Client: The target is a DUF2116 family Zn-ribbon domain-containing protein from Enterococcus.

Target sequence: MLDYTVVCTVCGTSFSATTKNEKYCSPSCRAAGAKRVREEWEQNSDYKAKQRQRMREKRKQEQAAMQQQRQMQRRKTNEASQREMELRKKQRLEETRKKAAQGELSALQDLAFEKGDTLEYWRLYKEQILESEREFNYVGRHLVSGIDVHEENFEHLVVEQIENERRQKKENGNAKRNSEMV

Starting minibinder: MTKEEKRLMTKWLYYVAKGLVRMAIMLGASDEVKKEAKDLKREVEAYDVNMPSSILEDFKKRAKKLAKKI

Predicted complex (target, then binder):
Amino acid sequence: MLDYTVVCTVCGTSFSATTKNEKYCSPSCRAAGAKRVREEWEQNSDYKAKQRQRMREKRKQEQAAMQQQRQMQRRKTNEASQREMELRKKQRLEETRKKAAQGELSALQDLAFEKGDTLEYWRLYKEQILESEREFNYVGRHLVSGIDVHEENFEHLVVEQIENERRQKKENGNAKRNSEMV
Amino acid sequence: MTKEEKRLMTKWLYYVAKGLVRMAIMLGASDEVKKEAKDLKREVEAYDVNMPSSILEDFKKRAKKLAKKI
């Protein structure tokens, strides 16, 4: 009367047990029950792993979207700044052209510089200095790199010196590099 | 110096400084020399005829020294 009739949770077989809590009729069914519990646990862990993977992907997508939005905003800001700089440059050039049409020496000089006309640039520099000296009633030497602005060929001497110094720097740079190698 | 004399000397110094800046760039002078020339030009542009004329004499001395460095 101390034996209980219980049903095996694996095979469904009724069997006599010494306790009501007995789940398995045999060592074989006990092993099968343990396997079932292990497999259920593994499936749940796989689901959680897949869920963690989906959340990781979502966070990566959100970070990529935010980074792309920041990059697009920086590009828009840079483009606006570039357009503003170009507009200011165009307005300054147009103002310079208007002043040059009126004969303003400083504006004519700026246009010569924009064209890369170095000889005309220094010729106009000379004219501005001489005009200023007449207005100021000043008589004296004015040297630009050792060349007096009052020299008849001032602008040619200045251009020649600029070309010579550029040539000298190139030769000195090459000589220094070669000397360091020896 | 009168205010008109200051104005005319400032105009003359402006052209001098403008030329020194350009020559320093075209000759590839050191960054220190180019900065010194640009500073002189900026200070001449900021000069006001209500300021002492000794400042103009200082500009003139600096322009002479700078021309020798270039």
């Amino acid at each position: 009367m101390l034996d209980y009739t219980v049903v095996c949770t694996v095979c469904g077989t009724s069997f006599s047990a010494t306790t009501k809590n007995e789940k398995y009729c045999s060592p074989s069914c006990r092993a099968a029950g343990a396997k079932r519990v292990r497999e259920e646990w593994e499936q749940n862990s796989d689901y959680k792993a897949k869920q963690r993977q989906r959340m990781r992907e979502k966070r990566k997508q959100e970070q990529a979207a935010m980074q792309q939005q920041r990059q697009m905003q920086r590009r828009k800001t840079n483009e606006a700044s570039q357009r503003e700089m170009e507009l200011r440059k165009k307005q300054r050039l147009e103002e310079t052209r208007k002043k040059a049409a009126q004969g303003e020496l400083s504006a004519l000089q700026d246009l010569a510089f924009e064209k890369g006309d170095t000889l005309e640039y220094w010729r106009l520099y000379k004219e501005q200095i001489l005009e200023s000296e007449r207005e100021f009633n000043y008589v004296g030497r004015h040297l630009v790199s050792g060349i007096d602005v009052h020299e008849e060929n001032f602008e040619h001497l200045v251009v020649e010196q600029i070309e010579n110094e550029r040539r000298q720097k190139k030769e000195n740079g090459n000589a220094k590099r070669n000397s360091e190698m020896v | 110096m009168t205010k008109e004399e200051k104005r005319l000397m400032t105009k003359w110094l402006y052209y001098v400084a403008k030329g020194l800046v350009r020559m320093a760039i075209m000759l590839g002078a050191s960054d220190e020399v180019k900065k010194e020339a640009k500073d002189l030009k900026r200070e001449v542009e900021a000069y006001d005829v209500n300021m002492p004329s000794s400042i103009l004499e200082d500009f003139k001395k600096r322009a002479k020294k700078l021309a020798k460095k270039i």

Consultant: Every verdict on binding is a prediction drawn from a modeled interface, so neither structures nor outcomes are measured.

Client: What does Tyr15→Phe/Ala24→Gly do for the binder?

Consultant: Predicted affinity is about unchanged, so the starting design remains the template. Without its hydroxyl, the ring in helix 1 still meets target Gln128 and Ile129, trading Ser132 for Tyr125. Position 24 has no lasting target contact either way.

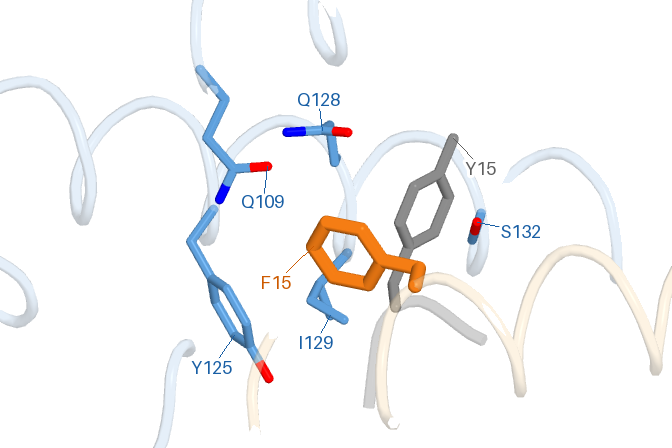
Tyr15→Phe, with the old side chain gray, the new one orange, and target residues including Tyr125, Gln128 and Ile129 blue. Each close-up shows one of several predicted models, with close polar atoms joined by dashes; some don't hold up in repeat predictions, and the text doesn't count them.

Client: How about Leu8→Val?

Consultant: That is a predicted loss. Leu8, early in helix 1, rests against target Glu135 and Phe136. The variant cannot be placed reliably, but valine may be too short to reach them.

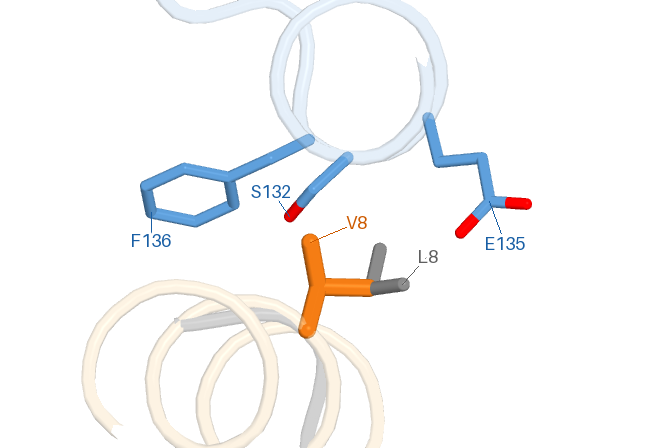
Leu8→Val overlaid on the template's pose, near target Glu135 and Phe136.

Client: And Lys11→Phe/Tyr15→Arg?

Consultant: Predicted affinity is far lower, with no dependable binding geometry. Phenylalanine cannot keep Lys11's salt bridge to target Glu135, and arginine brings charge where a ring met target Ile129. Either could be responsible.

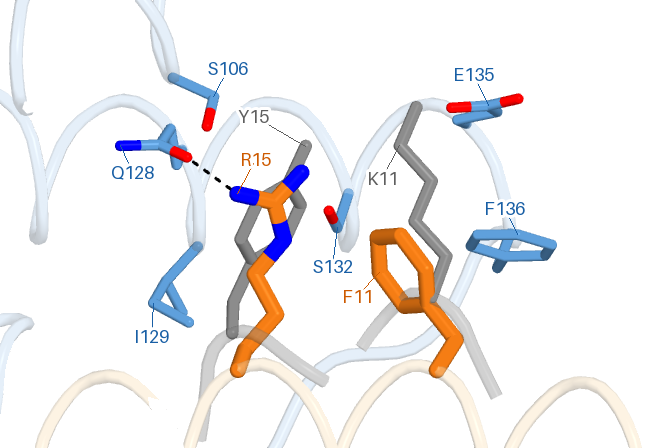
Lys11→Phe/Tyr15→Arg beside target Gln128, Ile129, Ser132 and Glu135.

Client: What happens with Tyr15→Leu/Val16→Ala?

Consultant: It comes out behind in the prediction. Its placement is uncertain, but both side chains shrink, plausibly giving up packing against target Gln128, Ile129 and His142.

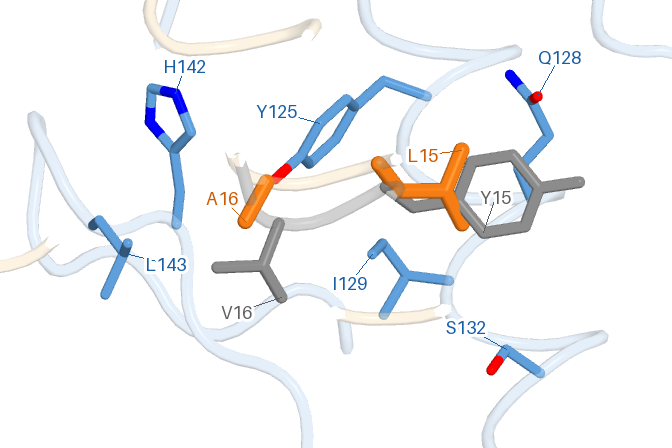
Tyr15→Leu/Val16→Ala near target Gln128, Ile129 and His142.

Client: What about Glu5→Tyr/Met23→Val?

Consultant: The pair is predicted to be damaging, and its pose is unresolved. Glu5 only grazes target Phe136, whereas Met23 reaches a hydrophobic patch including target Trp122, Val144 and Ile162. I suspect the shortening at 23, though it is not isolated.

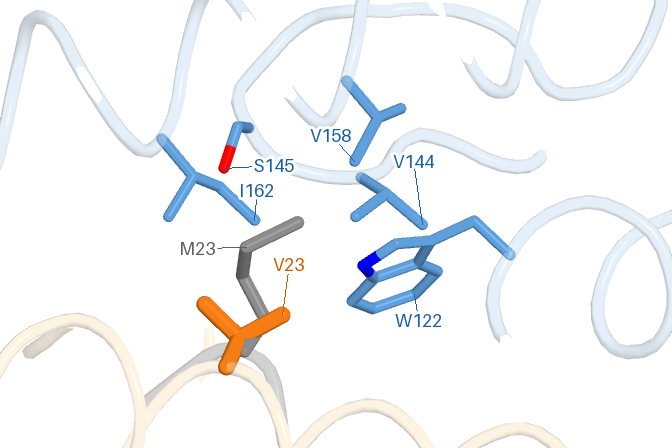
Met23→Val among target Trp122, Val144, Val158 and Ile162.

Client: How does Trp12→Tyr/Lys61→Arg fare?

Consultant: It is predicted to be tolerated, and the template stays. The smaller ring keeps target Ser132 but loses Tyr138, while position 61 in helix 3 holds no steady contact.

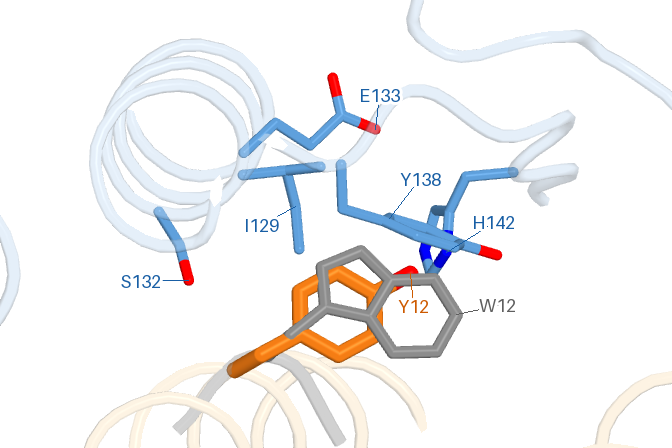
Trp12→Tyr near target Ser132 and Tyr138.

Client: And Trp12→Asn/Ala67→Thr?

Consultant: Predicted affinity is lower, without a trustworthy pose. Ala67 merely brushes the target, so the likelier cause is that small, polar asparagine cannot cover target Ser132 and Tyr138 as tryptophan does.

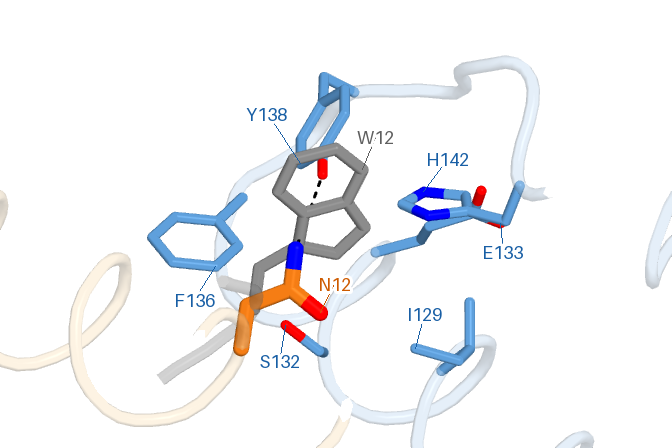
Trp12→Asn beside target Ser132, Phe136 and Tyr138.

Client: What of Leu8→Tyr/Val16→Tyr?

Consultant: This variant falls behind in the prediction. Two bulky rings might crowd target Phe136 and His142, where aliphatic side chains fit, but no reliable structure confirms that.

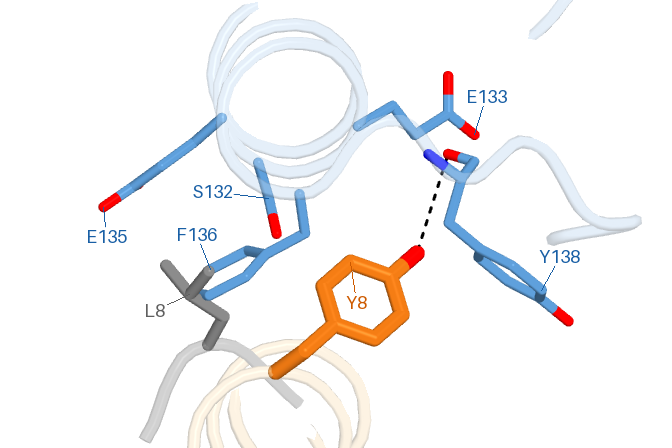
Leu8→Tyr near target Glu135 and Phe136.

Client: What does Met26→Ile do?

Consultant: It brings a large predicted loss. Met26, late in helix 1, nestles among target Phe113, Thr118, Trp122 and Ile162. The new contacts are uncertain, but this pocket probably suits a flexible, unbranched chain better than one branching near the backbone.

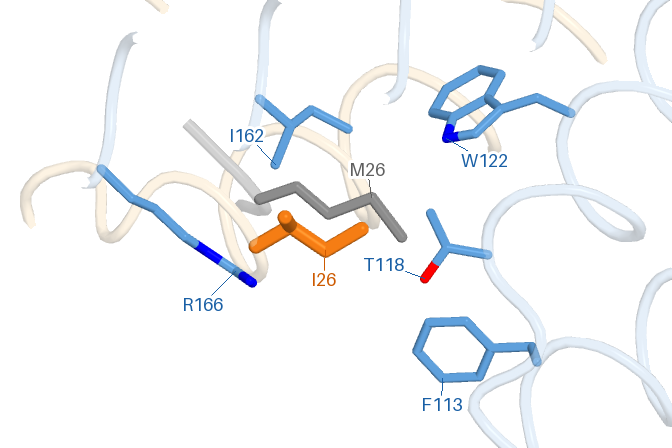
Met26→Ile among target Phe113, Thr118, Trp122 and Ile162.

Client: And Gly19→Met/Met26→Thr?

Consultant: Predicted affinity drops sharply, and no convincing pose emerges. Threonine brings branching and polarity to that pocket, while methionine may not fit where Gly19 skims target Trp122 and Tyr125. Their effects cannot be separated.

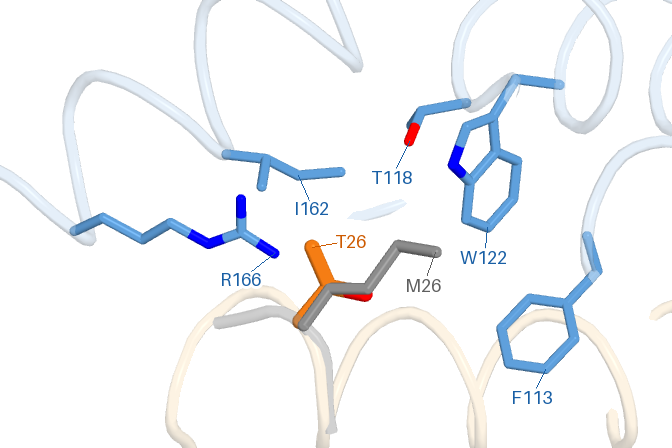
Met26→Thr overlaid on the template's pose, near target Phe113, Trp122 and Ile162.

Client: How about Trp12→Tyr/Lys60→Glu?

Consultant: This is a predicted gain and becomes the template. Tyr12 keeps target Ser132 and Tyr138 and adds Glu133. In helix 3, Glu60 forms a hydrogen bond to target Tyr138, which lysine hardly reached. Since Tyr12 made little difference alongside Arg61, that bond may be what helps, though Glu60 never appears alone.

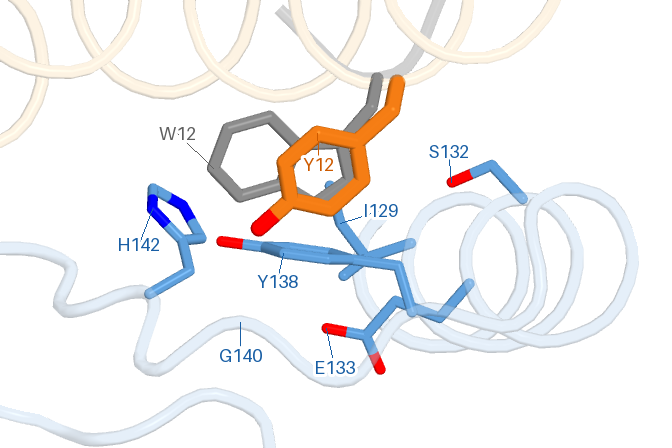
Trp12→Tyr beside target Ser132, Glu133 and Tyr138.

Client: What does Met23→Leu do on this template?

Consultant: Predicted affinity is lower. Leucine keeps most of methionine's partners but misses target Val158, perhaps through shorter reach. Binder Leu27 also loses touch with target Gln161.

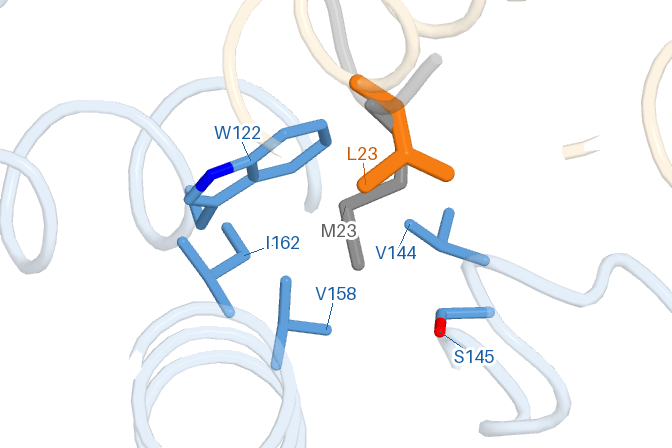
Met23→Leu among target Trp122, Val144, Val158 and Ile162.

Client: And Met23→Leu/Lys65→Glu?

Consultant: It also comes out behind in the prediction. Target Val158 is again out of reach, and position 65 in helix 3 makes no persistent contact with either charge.

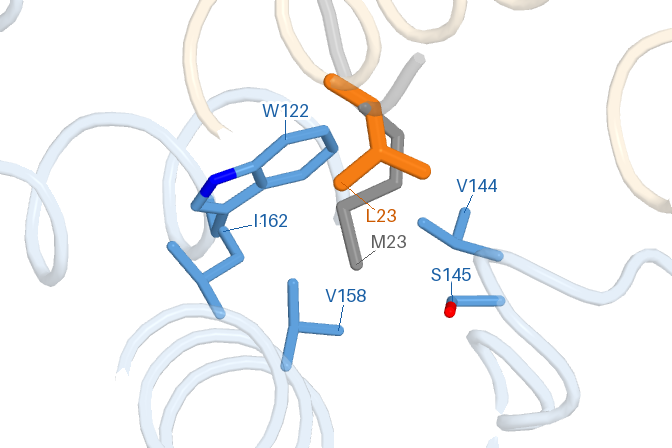
Met23→Leu near target Trp122, Ser145 and Val158.

Client: What about Val16→Lys/Met26→Trp?

Consultant: The pair is predicted to be severely damaging. Contacts hardly explain it: Lys16 still meets target His142, and Trp26 keeps the pocket contacts and adds target Tyr121. A partly buried charge or an oversized ring could be the cost.

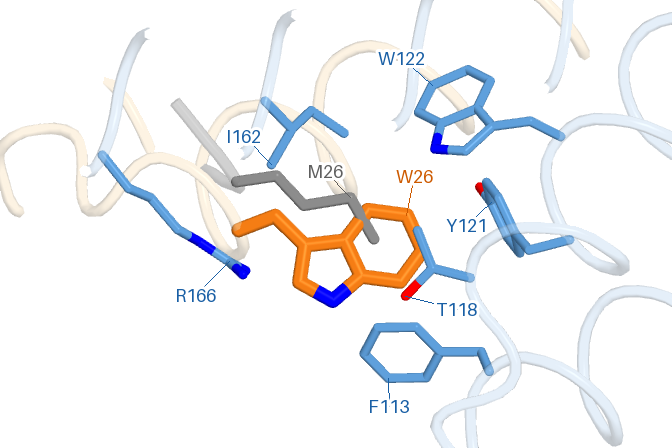
Met26→Trp among target Phe113, Tyr121, Trp122 and Ile162.

Client: How does Leu27→Val fare?

Consultant: Predicted affinity is higher, making this the template. At the end of helix 1, valine keeps target Ile162 and Glu165 and releases Gln161, which binder Met23 now touches. The backbone of binder Met26 gains a hydrogen bond to target Arg166, and binder Leu20 meets target His142. The smaller side chain may let the helix settle more snugly.

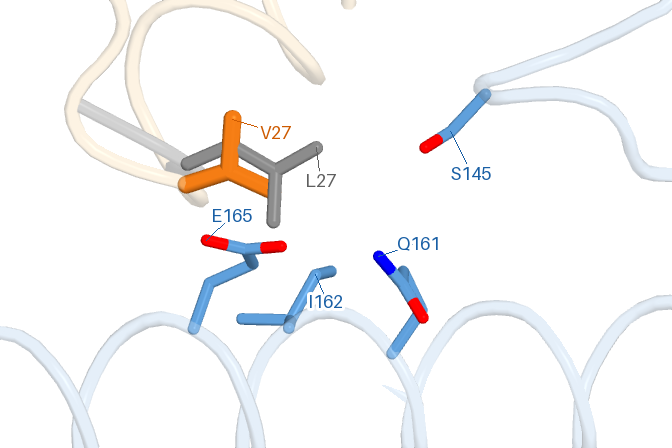
Leu27→Val beside target Gln161, Ile162 and Glu165.

Client: And Lys35→Gln?

Consultant: The prediction is essentially level, so the template keeps Lys35. Neither side chain at this helix 2 position steadily engages the target.

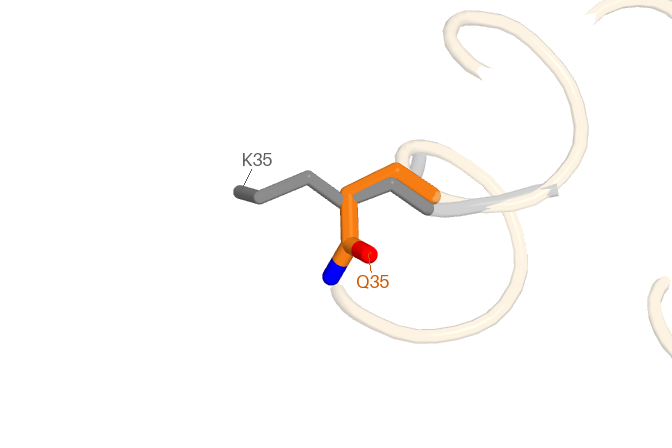
Lys35→Gln, with no target residue close enough to draw.

Client: What happens with Met23→Leu/Lys34→Leu?

Consultant: It comes out ahead in the prediction and becomes the template. Leu23 keeps target Trp122, Val144 and Ile162 but sheds Ser145, Val158 and Gln161, while binder Lys18 and Arg22 gain salt bridges to target Asp110. Position 34 in helix 2 has no stable target contact. Because Leu23 was unfavorable earlier, it may depend on having Val27 nearby, or Leu34 may help indirectly. The contacts cannot settle which.

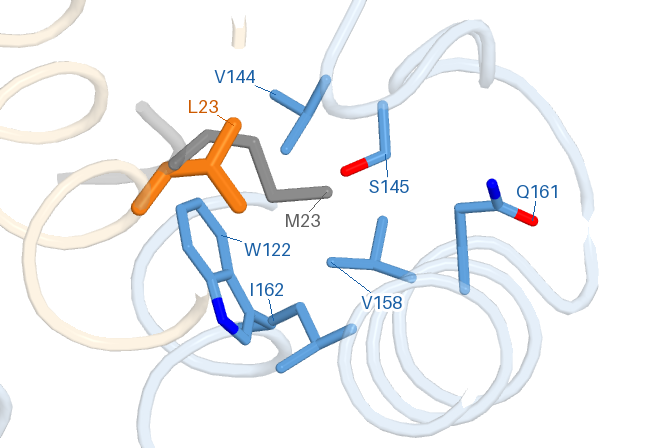
Met23→Leu among target Trp122, Val144, Gln161 and Ile162.

Client: Which design is best overall?

Consultant: That one, with predicted affinity far above the start. It carries Trp12→Tyr/Met23→Leu/Leu27→Val/Lys34→Leu/Lys60→Glu.

Final sequence: MTKEEKRLMTKYLYYVAKGLVRLAIMVGASDEVLKEAKDLKREVEAYDVNMPSSILEDFEKRAKKLAKKI

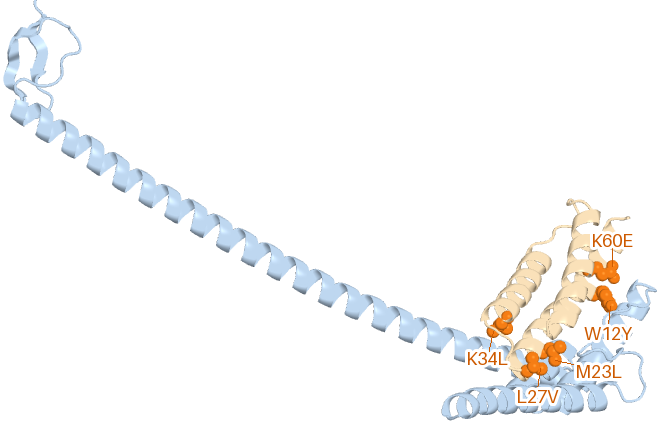
The final complex, target pale blue and binder pale orange, with side chains that differ from the start as orange spheres.

Client: So what does this target want from a binder?

Consultant: The predictions favor an interface carried by helix 1. Met26 fills the pocket around target Phe113 and Trp122, flanked by compact Val27 and by methionine or leucine at 23, depending on context. They also favor aromatic rings at binder positions 12 and 15, and keeping Leu8 against target Phe136 and Val16 against target His142. Around this packing, binder Lys11 pairs with target Glu135, binder Lys18 and Arg22 with target Asp110, and binder Glu60 with target Tyr138.

The clearest things to avoid are isoleucine at 26 and valine at 8. Paired replacements argue less directly against threonine or tryptophan at 26, valine at 23, bulk at 16 or 19, and removing the rings at 12 and 15 or the charge at 11.